# Fitting an antibody to a response regulator

How does a binder grip a surface where acidic and basic side chains lie side by side, near a patch of hydrophobic ones? A charge that attracts one neighbor may repel the next, and any polar group that gets buried needs a partner to replace its water. That is the problem posed by our target, a bacterial response regulator.

Target sequence: MHNPEKKILAVVADLFFSVKIAETAKKAGIALEFVTNGEAVMGKAKDGPCLIIFDLNFDAVEPLRLLRELKADTETRDISLLGYLSHVQADLKREAEATGCDAVMARSAFSMNLPQILKRHAGIP

Starting antibody Fv: VH: QVQLKESGPDLVQPSQTLSLTCTVSGFSLDGEHAHWVRQPPGKGLEWVGTLIWIDFAYYNSALKSRLSISRDTSKNQVFLKLSSLETEDTAMYYCTRKNKGHYNNRILVYWGQGTSVTVSS VL: DIQMTQTTSSLSASLGDRVTFSCRASQDISAHLNWYQQKPDGTVKLLIFYSSDLQSGVPSRFSGSGSGTDYSLTIANLEQEDFATYFCQQSLSSILTFGSGTKLEIK

This is the structural model for those sequences.
Amino acid sequence: MHNPEKKILAVVADLFFSVKIAETAKKAGIALEFVTNGEAVMGKAKDGPCLIIFDLNFDAVEPLRLLRELKADTETRDISLLGYLSHVQADLKREAEATGCDAVMARSAFSMNLPQILKRHAGIP
Amino acid sequence: QVQLKESGPDLVQPSQTLSLTCTVSGFSLDGEHAHWVRQPPGKGLEWVGTLIWIDFAYYNSALKSRLSISRDTSKNQVFLKLSSLETEDTAMYYCTRKNKGHYNNRILVYWGQGTSVTVSS
Amino acid sequence: DIQMTQTTSSLSASLGDRVTFSCRASQDISAHLNWYQQKPDGTVKLLIFYSSDLQSGVPSRFSGSGSGTDYSLTIANLEQEDFATYFCQQSLSSILTFGSGTKLEIK
């Protein structure tokens, strides 16, 4: 059974990555929603997205706090969480991984693998 | 049914490289996560590493410099390579994976029978 | 890394007994705690996930509880097949860790 309408949330405000993510999702036919208000993330996560992408440098939403909340809530703790950051932020990477982020990637690796990331999480081969 | 089977040499020498294969059957591999866990004789379970869907791996920090986990999706196989073997690497090696669905990727639902590896001079 | 501590290396009990296994995490793991049974022949089986959720096919005499850093596995009405080694494992971090295990032996 195919599930073509799975949704991805992107907690991203950076213009370059917002455009790149939106274009990649559109080309792949993948439903994607940007969330730039940290208070809205938990409510939208309860709609059951297949993936949430975090720019871990989007300080205004407090990404590490959101990761902890998502992992603590029985309705959202199974959602796949992916974060990206600057490659020099080893302490932030370690914190995100310890907080339950399923994958933490440098910005360059995230950008390079973006089509595969979206495709696999939306169930597209 | 999903089945996992570990295979490889049962006796290897120090300083050599261990190569193990986990063959997955009864289920279509599609961005599968796979874990390796080992148990030295008389000791507890020790996580070795995890390969996730994008050929990205997390490794036990004590083994990281000697360890590589990879896969061949066309053969439904996951591989473990551990270089510069020491006698302390003697253990039963298991491959495991999560359940399909909404469960956390790090809940180890399916376990192989294990393969015994002895590292001896 | 999140350290998992099982301070008791072995327990002795009789058939029909109730036993409790303890596990402590070095930090809050938000109930991301799993329990495994290893039989003497080396086979490993998931019993409990998310601290208290019973895995399909596991008898209801097994139960789990706990939150934060402290977790427990309880077996009521011990049966012959329950004499095995029990491991806790945290599944919050991408770096997985197990407790050292507690062996349940017949008294």
């Amino acid at each position: 059974m195919h599930n073509p309408e799975k949704k991805i949330l992107a907690v991203v405000a950076d213009l370059f990555f917002s455009v790149k993510i939106a274009e990649t999702a559109k080309k792949a036919g993948i439903a994607l929603e940007f969330v730039t208000n940290g208070e809205a993330v938990m409510g939208k996560a309860k709609d059951g997205p297949c993936l949430i992408i975090f720019d871990l440098n989007f300080d205004a939403v407090e990404p590490l706090r959101l990761l902890r909340e998502l992992k603590a809530d029985t309705e959202t703790r199974d959602i796949s969480l992916l974060g990206y950051l600057s490659h020099v932020q080893a302490d932030l990477k370690r914190e995100a991984e310890a907080t339950g982020c399923d994958a933490v990637m440098a910005r360059s690796a995230f950008s390079m693998n973006l089509p595969q990331i979206l495709k696999r999480h939306a169930g597209i081969p | 049914q999903v089945q996992l089977k570990e295979s490889g040499p049962d006796l290897v020498q120090p300083s050599q490289t261990l190569s193990l294969t986990c063959t997955v059957s009864g289920f279509s591999l599609d961005g599968e996560h796979a874990h390796w866990v080992r148990q030295p004789p008389g000791k507890g379970l020790e996580w070795v590493g995890t390969l996730i869907w994008i050929d990205f791996a997390y490794y036990n920090s004590a083994l990281k410099s000697r360890l590589s986990i990879s896969r061949d999706t066309s053969k439904n196989q996951v591989f473990l390579k551990l270089s510069s073997l020491e006698t302390e690497d003697t253990a039963m090696y298991y491959c495991t994976r999560k359940n399909k669905g909404h469960y956390n990727n790090r809940i180890l639902v399916y376990w192989g029978q294990g393969t015994s590896v002895t590292v001896s001079s | 890394d999140i350290q998992m501590t099982q301070t008791t290396s072995s327990l002795s009990a009789s058939l029909g007994d109730r036993v409790t296994f303890s596990c402590r995490a070095s930090q809050d793991i938000s109930a991301h705690l799993n329990w495994y049974q290893q039989k003497p022949d080396g086979t490993v089986k998931l019993l409990i996930f998310y601290s208290s959720d019973l895995q399909s096919g596991v008898p209801s005499r097994f139960s789990g509880s706990g939150s934060g850093t402290d977790y427990s596995l309880t077996i009521a009405n011990l049966e012959q097949e329950d004499f095995a080694t029990y491991f806790c494992q945290q599944s919050l971090s991408s770096i997985l860790t197990f407790g050292s295990g507690t062996k349940l032996e017949i008294k």

All structures here are computer models, and their effects on binding are predicted, not measured. Numbering runs sequentially along each chain. Residues labeled heavy or light are the antibody's, and all others are the target's. Each step is compared with the working design, the best so far.

## Footholds across the site

What do heavy R106M + light Y50G + light S93R do together? The variant is predicted to bind far more weakly. Heavy Arg106 starts out salt-bridged to Asp102, light Tyr50 rests on Arg77 and Asp78, and light Ser93 lies against Ala98. Afterward the complex cannot be modelled reliably, and no single edit can be blamed.

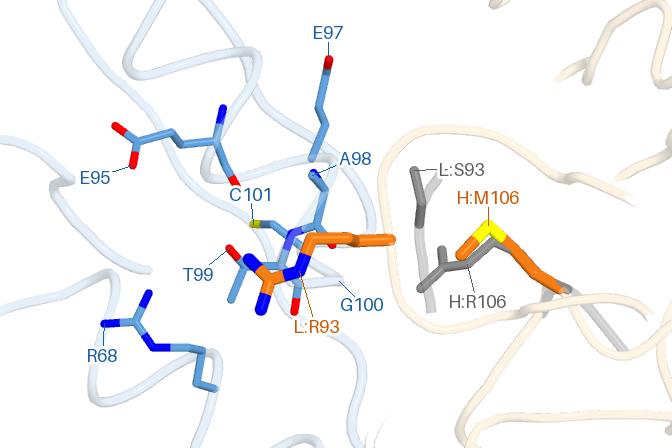
Light S93R and heavy R106M are laid onto the earlier pose near Glu97, Ala98 and Gly100, with old side chains gray, new ones orange and target residues blue. Throughout, dashed lines are the polar contacts of just the one model drawn; the discussion ignores those that don't recur across predictions.

What about heavy I52L, which only moves a branch point? It is expected to hurt. Both side chains merely graze Asp102 and Ala103, and heavy Trp53 even adds contact with Gln116, so the contacts leave the loss unexplained.

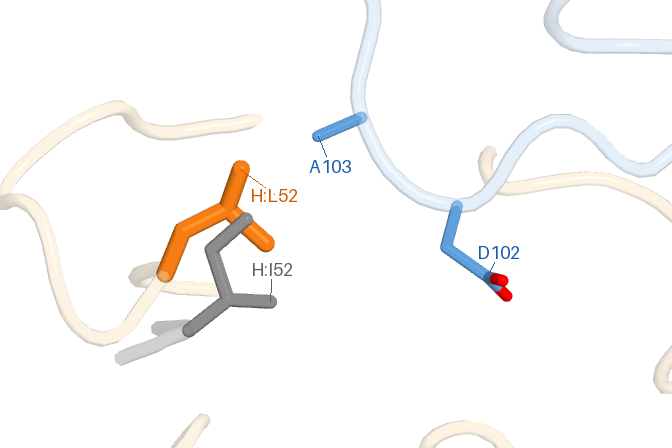
Heavy I52L is shown beside Asp102 and Ala103.

How does light S30W fare? It underperforms badly in silico. The serine sits against Ala72, whereas the tryptophan variant finds no dependable binding position. A double ring may be too bulky here.

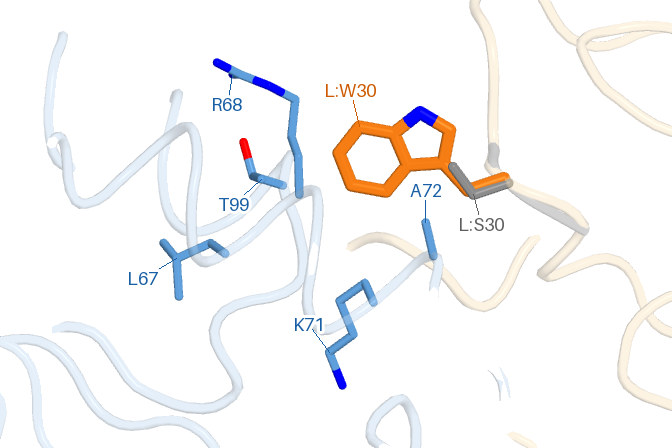
Light S30W is laid onto the earlier pose near Arg68, Lys71 and Ala72.

What follows from heavy G31E + heavy Y58E + light Y50V? This is expected to be a much weaker binder. Heavy Glu31 gains a backbone hydrogen bond to Arg120, but light Val50 hardly reaches Arg77. Heavy Tyr58, which lies on Glu97 and bonds to the Val104 backbone, gives way to an acid facing an acid. Repulsion plausibly contributes, though the edits are not separated. The starting antibody remains the working design.

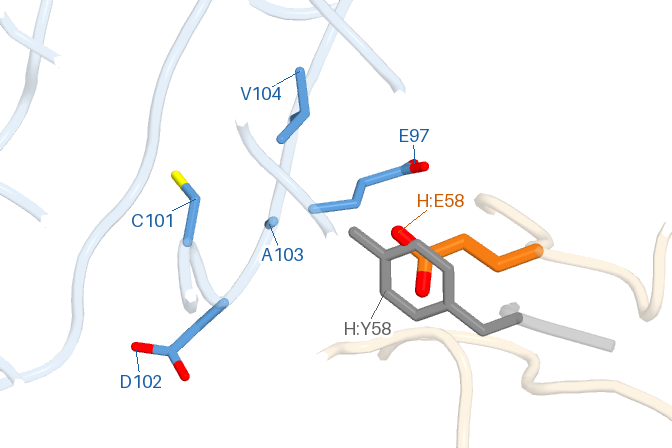
Heavy Y58E is shown with Glu97 and Val104.

## The stretch from Lys71 to Asp78

What does heavy H102R bring? It is predicted to bind more tightly and becomes the working design. In the third heavy loop, histidine only brushes Asp78, while the longer, positively charged arginine forms a salt bridge with it. Heavy Tyr103 also settles against Asp78 and Ile79. Both changes probably contribute.

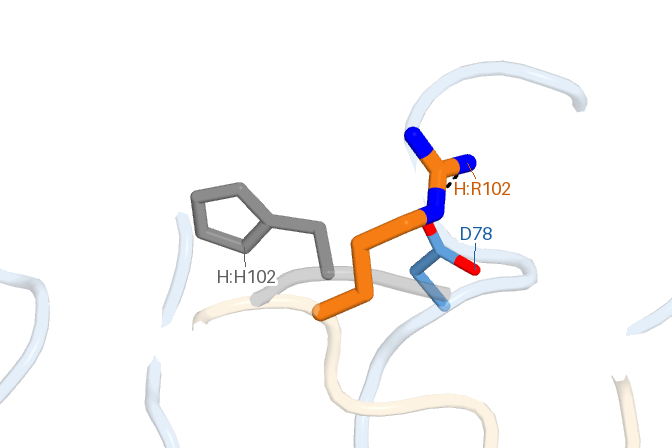
Heavy H102R is shown with Asp78.

And light Y50V on its own? It is expected to be a weaker binder, so the tyrosine stays. Its ring covers Arg77 and Asp78, and it hydrogen-bonds to the latter, while valine is too short to do more than skim Arg77. In this design, that hold on Asp78 seems to matter.

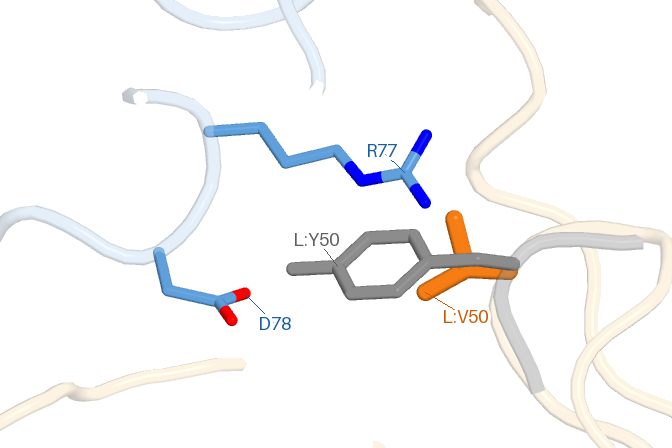
Light Y50V is shown with Arg77 and Asp78.

What happens with light H32N? The prediction is essentially unchanged, and histidine stays. Asparagine gives up packing against Lys71 but keeps the hydrogen bond to its backbone, which may be this position's main job.

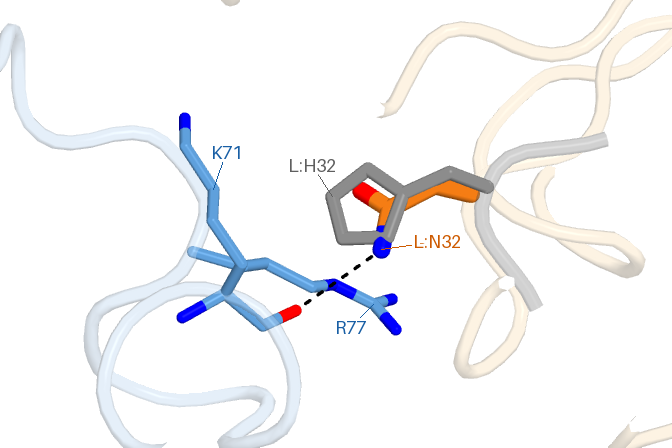
Light H32N is shown with Lys71 and Arg77.

## Glu97, the neighboring strand and the helix beyond

What comes of removing a hydroxyl with light S94A? The edit is expected to help and is carried forward. The backbone hydrogen bond with Glu97 survives, while the bond to the Cys101 backbone goes. Elsewhere, heavy Phe56 meets Ala103 and heavy Asn105 bonds to Asp102, although heavy Tyr103 loses its packing. The smaller residue may let the other loops seat better.

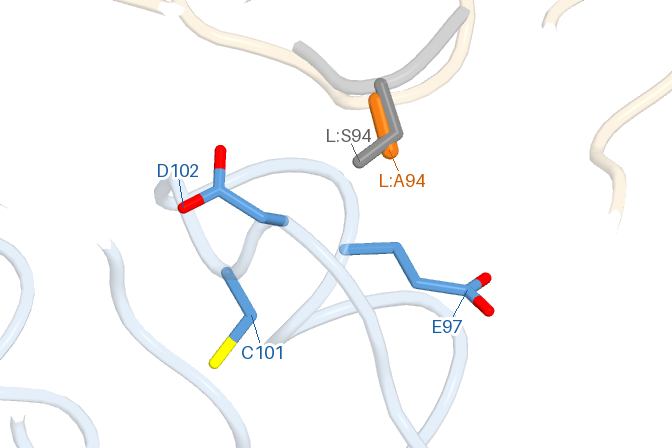
Light S94A is shown with Glu97, Cys101 and Asp102.

How does heavy W53Y compare? It performs about equally in silico and is not adopted. Tyrosine packs against Ile117, Arg120 and His121 as tryptophan does, though a backbone hydrogen bond to Arg120 disappears. Either aromatic ring apparently serves.

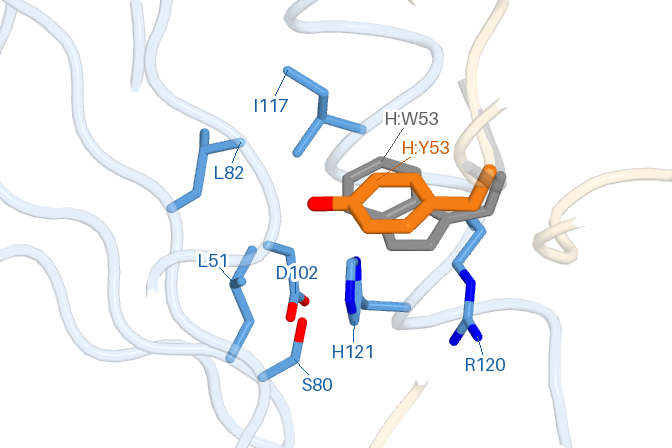
Heavy W53Y is shown with Ile117, Arg120 and His121.

What about light A94R, beside Glu97? It is predicted to bind more weakly, and alanine stays. Arginine keeps the backbone bond and adds packing and a salt bridge with Glu97. But heavy Tyr58 loses its hold on that same glutamate, and heavy Phe56 leaves Ala103. The new bridge seems to displace more than it adds.

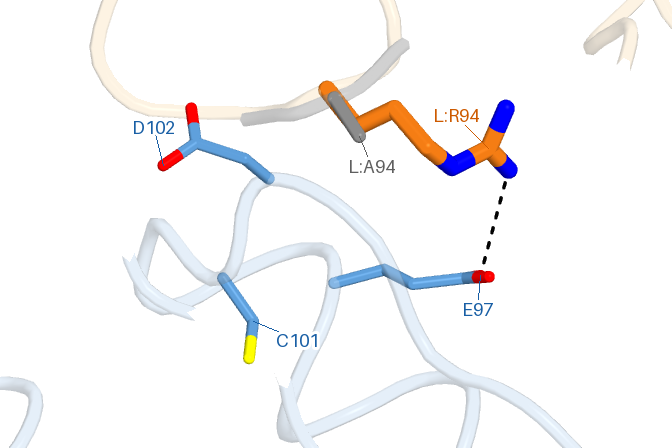
Light A94R is shown with Glu97, Cys101 and Asp102.

What does heavy G101D change? Predicted binding stays about level, so glycine remains. Neither residue touches the target consistently. Adjacent heavy residues gain contacts with Asp78 and Cys50 while heavy Phe56 loses Ala103, perhaps an even trade.

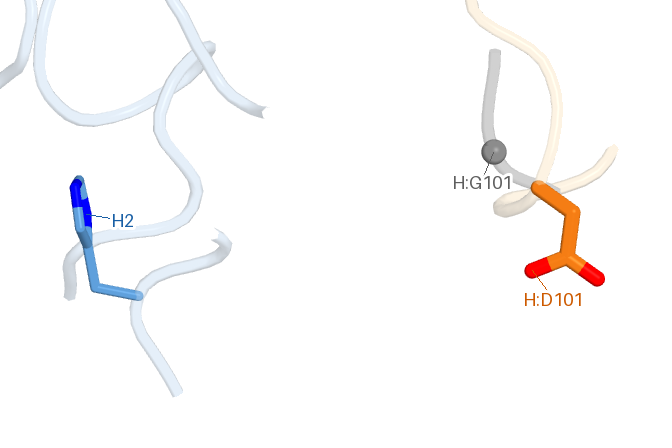
Heavy G101D is shown with His2.

What if heavy I54R brings a charge to the hydrophobic patch? It is expected to make little difference and is set aside. Isoleucine packs against Met105 and Ile117, whereas arginine just skirts Gln116. Heavy Trp53 picks up Ala103 and Met105, which may compensate.

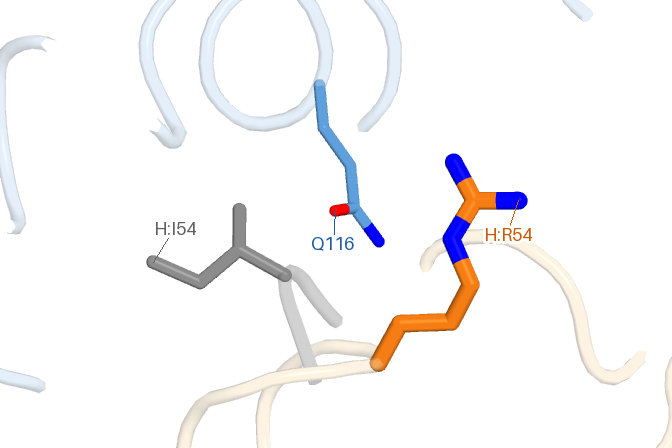
Heavy I54R is shown near Gln116, with the old binder laid onto the new pose.

## The hydrophobic patch and the acidic loop

How do heavy I54F + heavy Y103R + heavy N104R fare? The trio outperforms the working design in silico and replaces it. Heavy Phe54 keeps Met105 and Ile117 and extends to Leu82, Asn113 and Gln116, as suits a broad nonpolar ring. Both arginines salt-bridge to Asp78, where tyrosine barely reached and asparagine made a backbone bond. Heavy Arg103 also bonds to the backbone of Gly48 and Pro49. Wider packing and matched charges are plausible causes, but the credit belongs to the group.

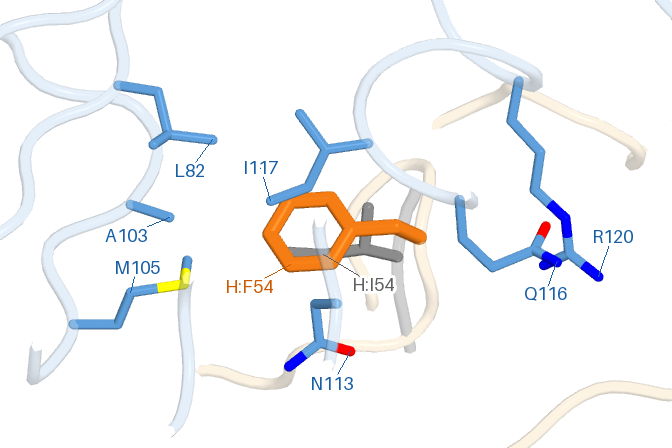
Heavy I54F is shown with Leu82, Met105, Asn113, Gln116 and Ile117.

What is the effect of heavy F56M + light Y50G + light S93A? The prediction hardly moves, and none is kept. Heavy Met56 loosens the contact with Met105, while light Ala93 meets Ala98 as serine does. Light Gly50 gives up the packing on Arg77 and Asp78, but light Ser30 and light Ala31 gain backbone bonds to Arg77. With heavy-chain arginines now holding Asp78, light Tyr50 may matter less than before.

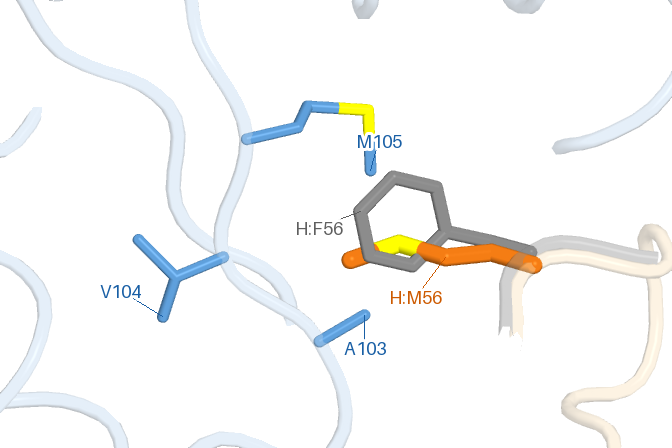
Heavy F56M is shown with Ala103, Val104 and Met105.

What happens when heavy R104G removes a side chain altogether? Binding is predicted to be much the same, and arginine is retained. The packing and salt bridge with Asp78 vanish, but the backbone hydrogen bond persists. This arginine's side chain therefore seems dispensable, perhaps because heavy Arg103 already pairs with the acid.

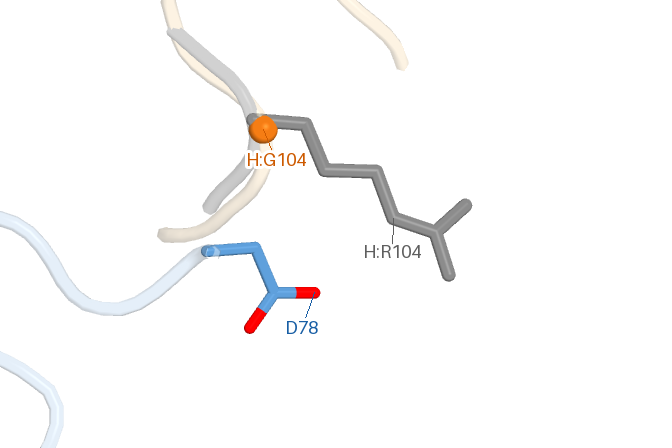
Heavy R104G is shown with Asp78.

## The edge at Arg120

What does heavy D30S do? It is expected neither to help nor to hurt appreciably, so aspartate stays. A salt bridge with Arg120 dwindles to a passing touch. Heavy Asp55 also pairs with Arg120 in the working design, which may make this bridge redundant.

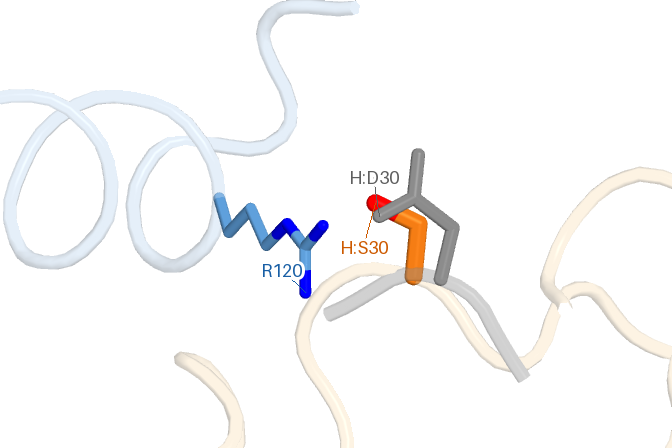
Heavy D30S is shown with Arg120.

And heavy D30T + heavy G31N + heavy F56Y? They leave the prediction roughly where it is and are not adopted. Heavy Thr30 drops the salt bridge, heavy Asn31 packs against Arg120 where glycine scarcely touched it, and heavy Tyr56 adds Ala103 to its contact with Met105. Small gains and losses may cancel.

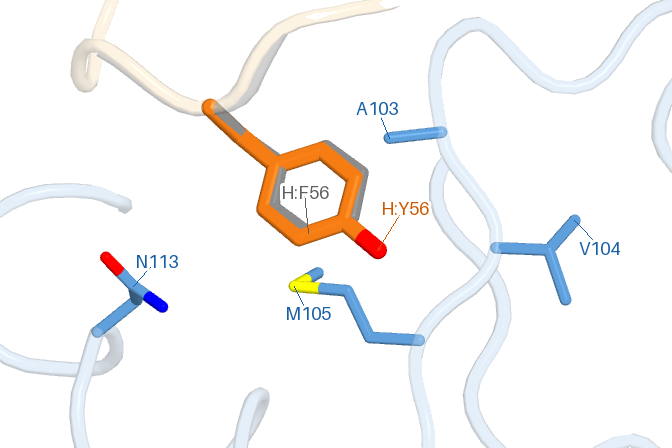
Heavy F56Y is shown with Ala103, Val104 and Met105.

## The whole interface

The best design carries heavy I54F + heavy H102R + heavy Y103R + heavy N104R + light S94A. It is predicted to bind far more tightly than the start, with a confidently modelled interface.

Its sequence: VH: QVQLKESGPDLVQPSQTLSLTCTVSGFSLDGEHAHWVRQPPGKGLEWVGTLIWFDFAYYNSALKSRLSISRDTSKNQVFLKLSSLETEDTAMYYCTRKNKGRRRNRILVYWGQGTSVTVSS VL: DIQMTQTTSSLSASLGDRVTFSCRASQDISAHLNWYQQKPDGTVKLLIFYSSDLQSGVPSRFSGSGSGTDYSLTIANLEQEDFATYFCQQSLSAILTFGSGTKLEIK

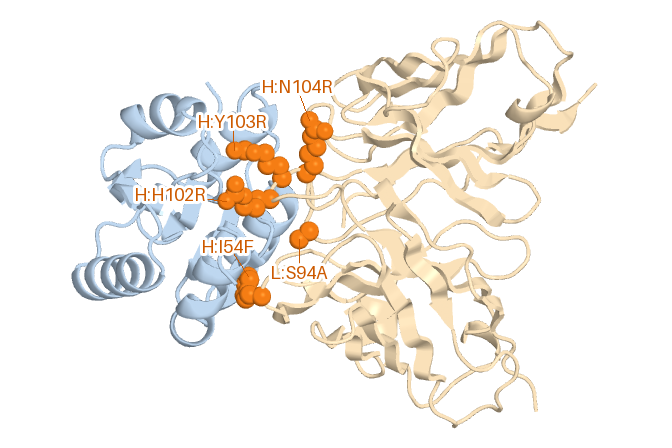
The final complex shows the target in pale blue and the binder in pale orange, with side chains that differ from the start as orange spheres.

So what does this target want? The predictions favor aromatic rings at heavy 53 and 54 over the patch around Leu82, Met105 and Ile117, though the advantage of heavy Phe54 is seen only in combination. They favor a positively charged third heavy loop, with heavy Arg103 on Asp78 and heavy Arg106 on Asp102. Heavy Arg102 helps too, although it ends up against Lys6, Cys50, His121 and Ala122 instead of Asp78. Heavy 104 seems to need only its backbone.

Near Glu97, the models favor a small residue at light 94 that leaves heavy Tyr58 in place. They disfavor arginine at light 94, tryptophan at light 30, leucine at heavy 52 and probably an acid at heavy 58. Light Tyr50 is best kept unless other residues secure Asp78. Extra salt bridges are not automatically rewarded, least of all one that pushes an existing contact aside.